The target is the competence protein ComK from Bacillaceae, with this sequence: MGKNKELDYMINANTMLLKPVRHEKYGTLVYEKGCKFYTMFRPKDYIENACLEGGSSYTGRREAVLYSTTYRNKIPIPIFPEKSIIAFPTLSSSHFDCEWVFLLHVKGYKIVENVIEEPRTQVDFHDGQYEDVTISAYSFKEQMERASYCNFLFSRVNNHESYIKM

We start from this 84-residue minibinder: GIGEVGLVPESIEPGRELLARLRRRSGDPEARAAADALEAALAQPPLPPDYPDYYLFEFLQPDGSPFYLLVKDIADAAAFRDFV

Nobody has measured binding here: every structure and every outcome comes from a computer prediction.

The first variant carries L60H, and it ranks about level with the starting design, which is our reference. Position 60 sits on the binder's first strand and makes a backbone hydrogen bond to the target's G34. Histidine keeps that bond, adds one to the backbone of ComK's D127, and rests against its G128 and Q129. Elsewhere, binder E58 gains a salt bridge to target K36, while binder I74 loses touch with target D8. These exchanges bring no net gain, so we keep leucine.

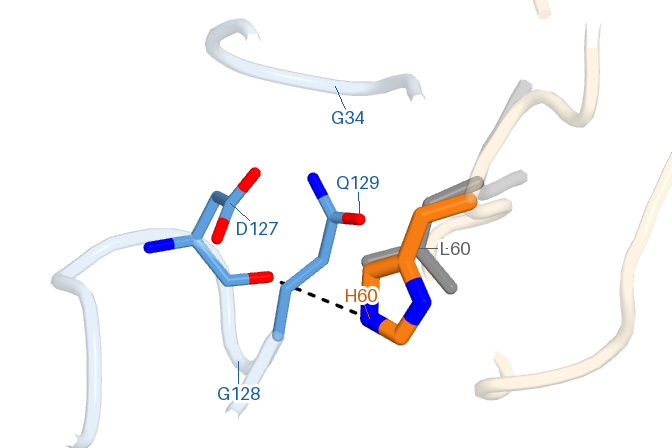
L60H beside target G34, D127, G128 and Q129, with the old side chain in gray, the new one in orange and the target's residues in blue. The close-ups each come from a single predicted structure, whose polar contacts are dashed; some don't hold up in repeat predictions, and the text doesn't count them.

Next come F57H and E58Q together, and predicted affinity falls sharply. In the reference, these strand residues lie along a strand of ComK: F57 presses against the target's C35 and F37, and E58 pairs its backbone with the target's K36. With both changed, the model cannot place the binder reliably, and we cannot divide the blame between them.

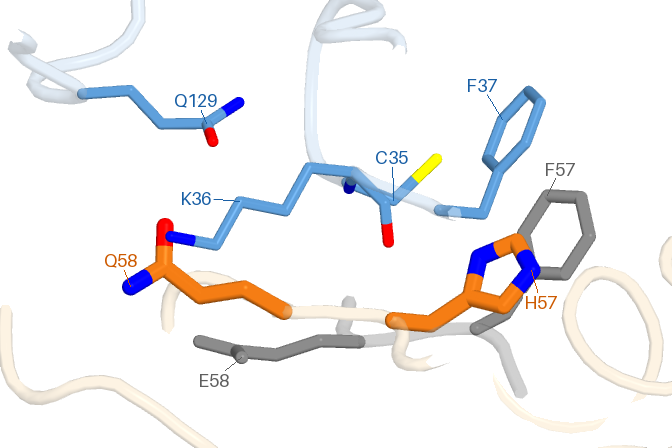
F57H and E58Q, with target C35, K36, F37 and Q129.

F57Y, on its own, is strongly disfavored by the calculation. Tyrosine meets ComK's C35 and F37 just as phenylalanine does, so the contacts alone do not explain the loss. The chemical difference is a hydroxyl group, which may be hard to accommodate against this nonpolar patch.

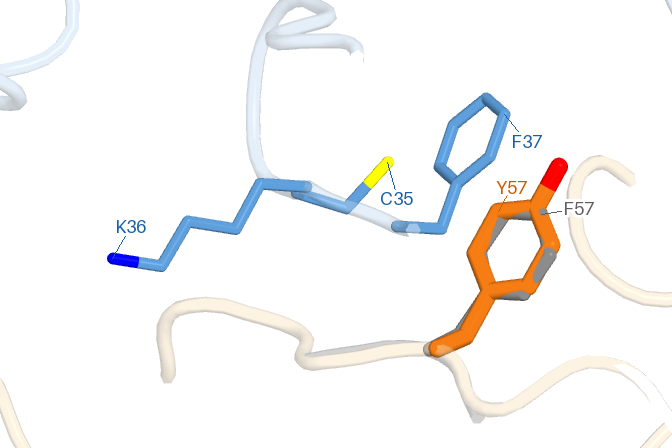
F57Y next to target C35, K36 and F37.

With L56I, predicted affinity rises. Either side chain only grazes the target's K36, F37 and Y38, so no new contact at this position accounts for the gain. Isoleucine branches at its beta carbon, a shape that generally suits strands, and it may steady the binder strand that pairs with ComK. This variant becomes the reference, and I56 is carried forward.

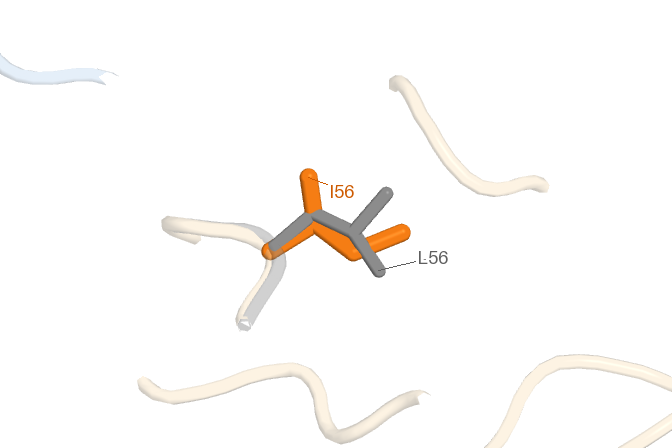
L56I, with no target residue near enough to be drawn.

On that background, combining F57Y with L60H ranks far lower. Y57 still lies against the target's C35 and F37, while H60 keeps the backbone bond to ComK's G34 and leans on that residue and its Q129. Since L60H alone is neutral in the starting design and F57Y alone is very costly there, tyrosine is the likely cause.

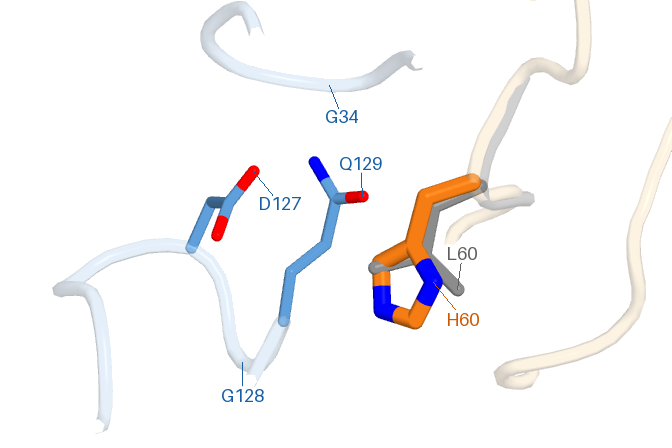
The L60H mutation of this pair, with target G34, D127, G128 and Q129.

Now take Y55H with R81K: the modelled interface deteriorates badly. On the binder's strand, Y55 hydrogen-bonds to the target's D8 and nestles against both D8 and M40. Histidine still touches D8 and finds the backbone of target Y38, but gives up the D8 bond and the M40 contact. On the binder's third helix, lysine reproduces arginine's salt bridge to ComK's E32 and its bond to the K33 backbone. That points toward position 55, although neither mutation is tested alone.

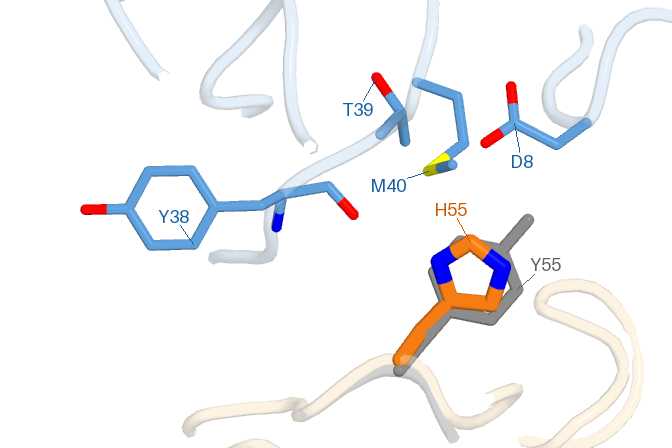
Y55H among target D8, Y38, T39 and M40.

The pair Y54T and R81V is predicted to be severely damaging. Y54, in a binder loop, merely brushes the target's K25 and Y26, whereas R81 holds on to ComK's E32 and K33. The variant has no dependable binding arrangement. A short, uncharged valine cannot make arginine's salt bridge, which is a plausible reason, but the loop mutation may contribute too.

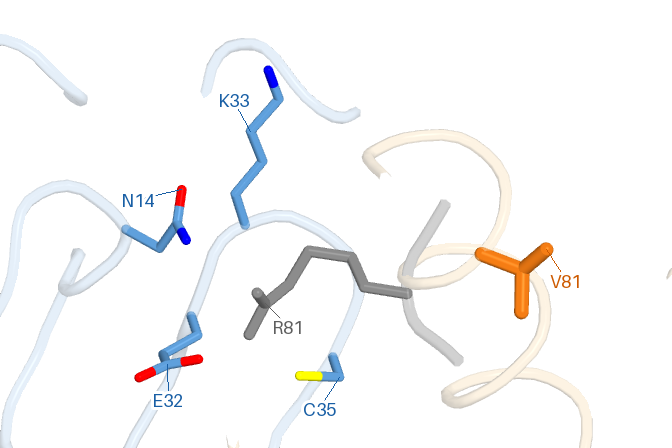
R81V, overlaid on the reference's pose, with target N14, E32, K33 and C35.

Also on the third helix, I74L ranks lower than the reference. Isoleucine sits against the target's D8, Y9 and F37, and leucine reaches the same partners. The two are equal in size and similarly hydrophobic, so the difference may lie in how their branches fit this surface.

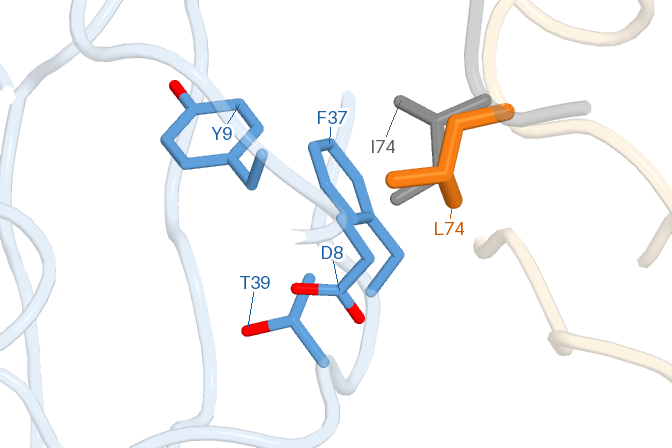
I74L with target D8, Y9, F37 and T39.

For I74A, predicted affinity falls steeply. Alanine keeps no lasting contact with ComK, where isoleucine touches D8, Y9 and F37. A lone methyl group is presumably too short to bridge from the helix to those aromatic rings.

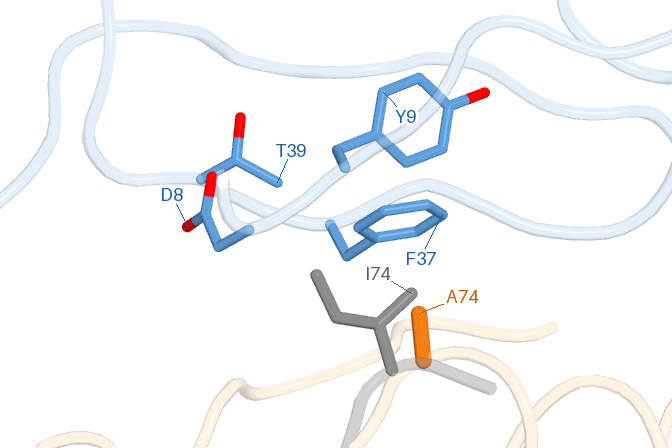
I74A and the target residues D8, Y9, F37 and T39.

The calculation also heavily disfavors I74K. Lysine forms a salt bridge with the target's D8 and a hydrogen bond to its backbone, but isoleucine's nonpolar packing is gone. The binder's Y55 also loses its hold on target D8 and M40. An attractive charge pair apparently cannot pay for what it displaces.

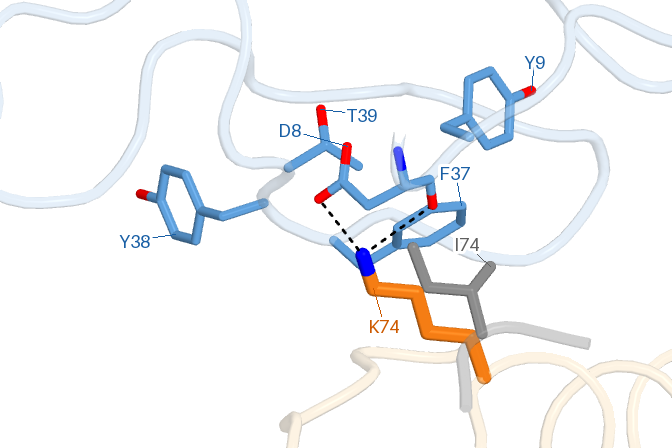
I74K near target D8, Y9, F37, Y38 and T39.

Back on the strand, F57H alone is predicted to be damaging. Histidine stays against ComK's F37 but loses phenylalanine's contact with C35. Taken with the tyrosine result, this suggests that the patch prefers a nonpolar side chain, and that an aromatic ring is not enough.

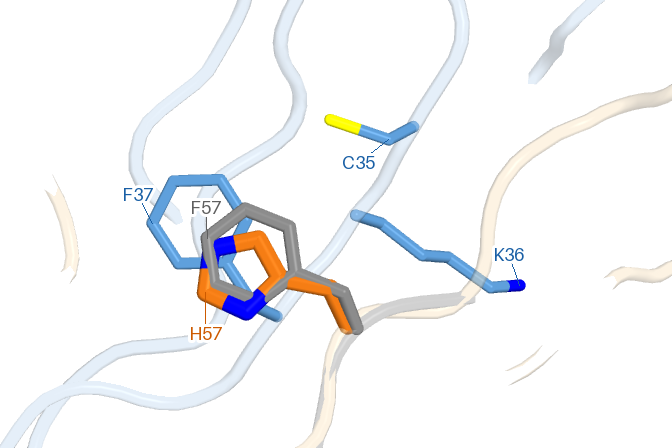
F57H alongside target C35, K36 and F37.

I56V is predicted to be tolerated, with essentially no change in rank. Valine, like isoleucine, only skims the target's K36, F37 and Y38. Both are beta-branched and leucine is not, which fits the idea that this position acts through the shape of the binder's strand. The reference keeps I56.

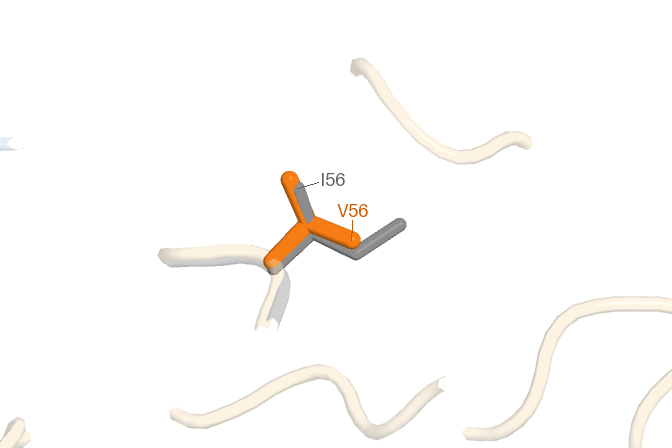
I56V, with no target residue within drawing distance.

When E58T and I74Y are made together, the design ranks far lower. In the reference, E58 has both a backbone bond and a salt bridge to the target's K36, and I74 fits against ComK's D8, Y9 and F37. The model finds no convincing placement for the variant. Threonine removes a charge and tyrosine adds bulk, and either or both could be responsible.

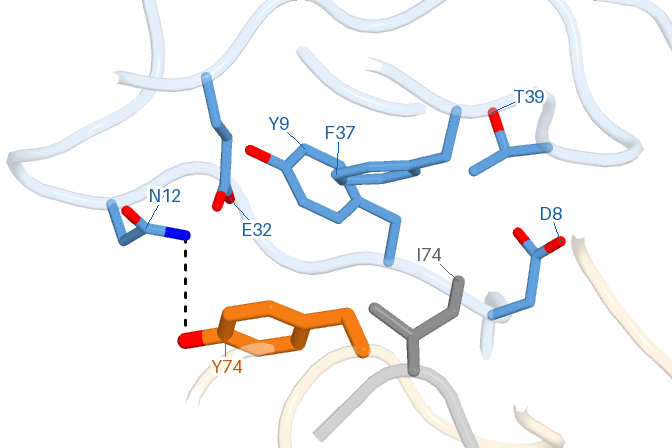
The I74Y mutation of this pair, with target D8, Y9, N12, E32, F37 and T39.

With E58Y alone, the modelled interface deteriorates greatly. Tyrosine preserves the backbone bond and still lies against the target's K36, but the salt bridge disappears. We can infer that the negative charge matters here, beyond the strand pairing itself.

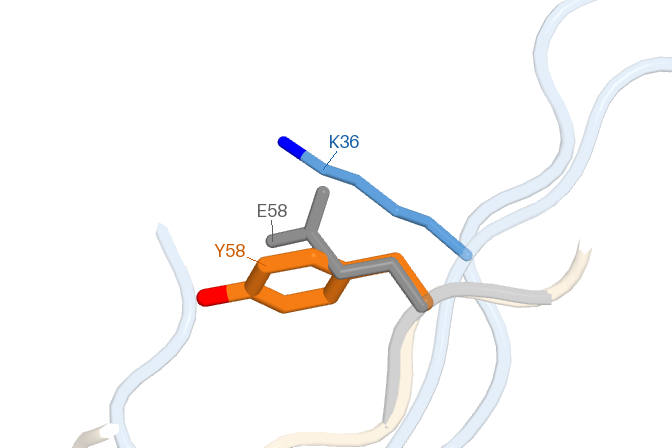
E58Y beside target K36.

Reversing the charge with E58R makes predicted affinity fall a long way. Glutamate pairs with ComK's K36, but the arginine variant is positioned too uncertainly for us to read its contacts. Repulsion between two positive side chains, on top of the lost salt bridge, is a reasonable explanation.

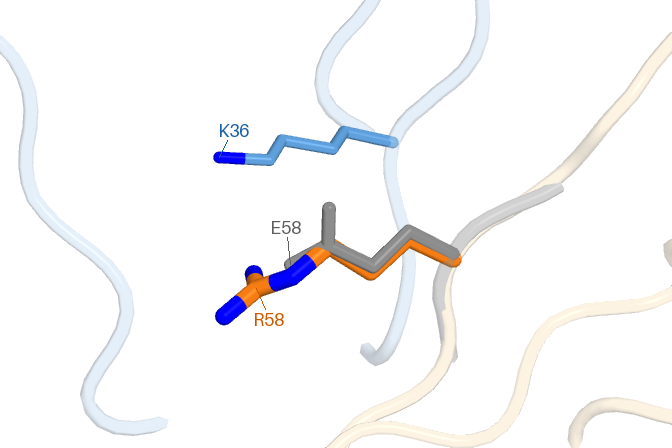
E58R, overlaid on the reference's pose, with target K36.

Pairing F57M with E58D is predicted to be advantageous. Methionine covers the target's C35 and F37 as phenylalanine does, with a more flexible nonpolar chain. Aspartate is shorter than glutamate, yet retains the backbone bond, the packing and the salt bridge with ComK's K36. Binder I74 no longer touches target D8. The contacts offer no clear reason for the gain; a closer fit between the strands is possible, but neither mutation can be credited separately. Both are carried forward.

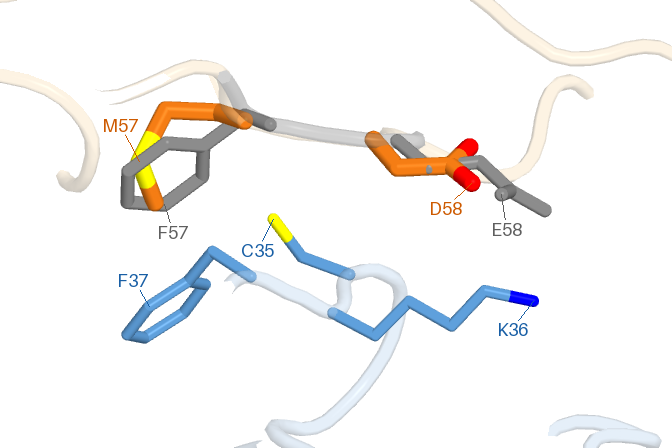
F57M and E58D with target C35, K36 and F37.

That variant is the best design overall. It carries L56I, F57M and E58D, ranks far higher than the start, and has a confidently predicted interface. Its sequence is: GIGEVGLVPESIEPGRELLARLRRRSGDPEARAAADALEAALAQPPLPPDYPDYYIMDFLQPDGSPFYLLVKDIADAAAFRDFV

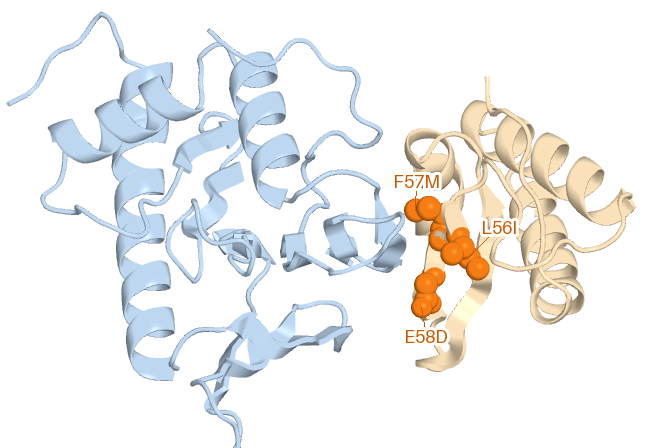
The whole final complex, with ComK in pale blue, the binder in pale orange and the side chains that differ from the start as orange spheres.

So what does ComK want from a binder? The predictions favor a strand that pairs with the target's backbone at K36 and G34, through binder positions 58 and 60. They favor an acidic residue at 58, facing target K36, and a nonpolar one at 57, over target C35 and F37, with M57 and D58 the best combination tried. Binder F59 also rests on target C35, though it is never varied. Position 56 does best with beta-branched isoleucine or valine, and position 60 accepts leucine or histidine.

Around that core, the favored designs keep Y55 against ComK's D8 and M40, I74 against its Y9 and F37, and R81 paired with its E32, although the evidence for 55 and 81 comes only from double mutations. What the predictions advise against is a ring bearing polar groups at 57, loss or reversal of the negative charge at 58, and a smaller, charged or differently branched side chain at 74.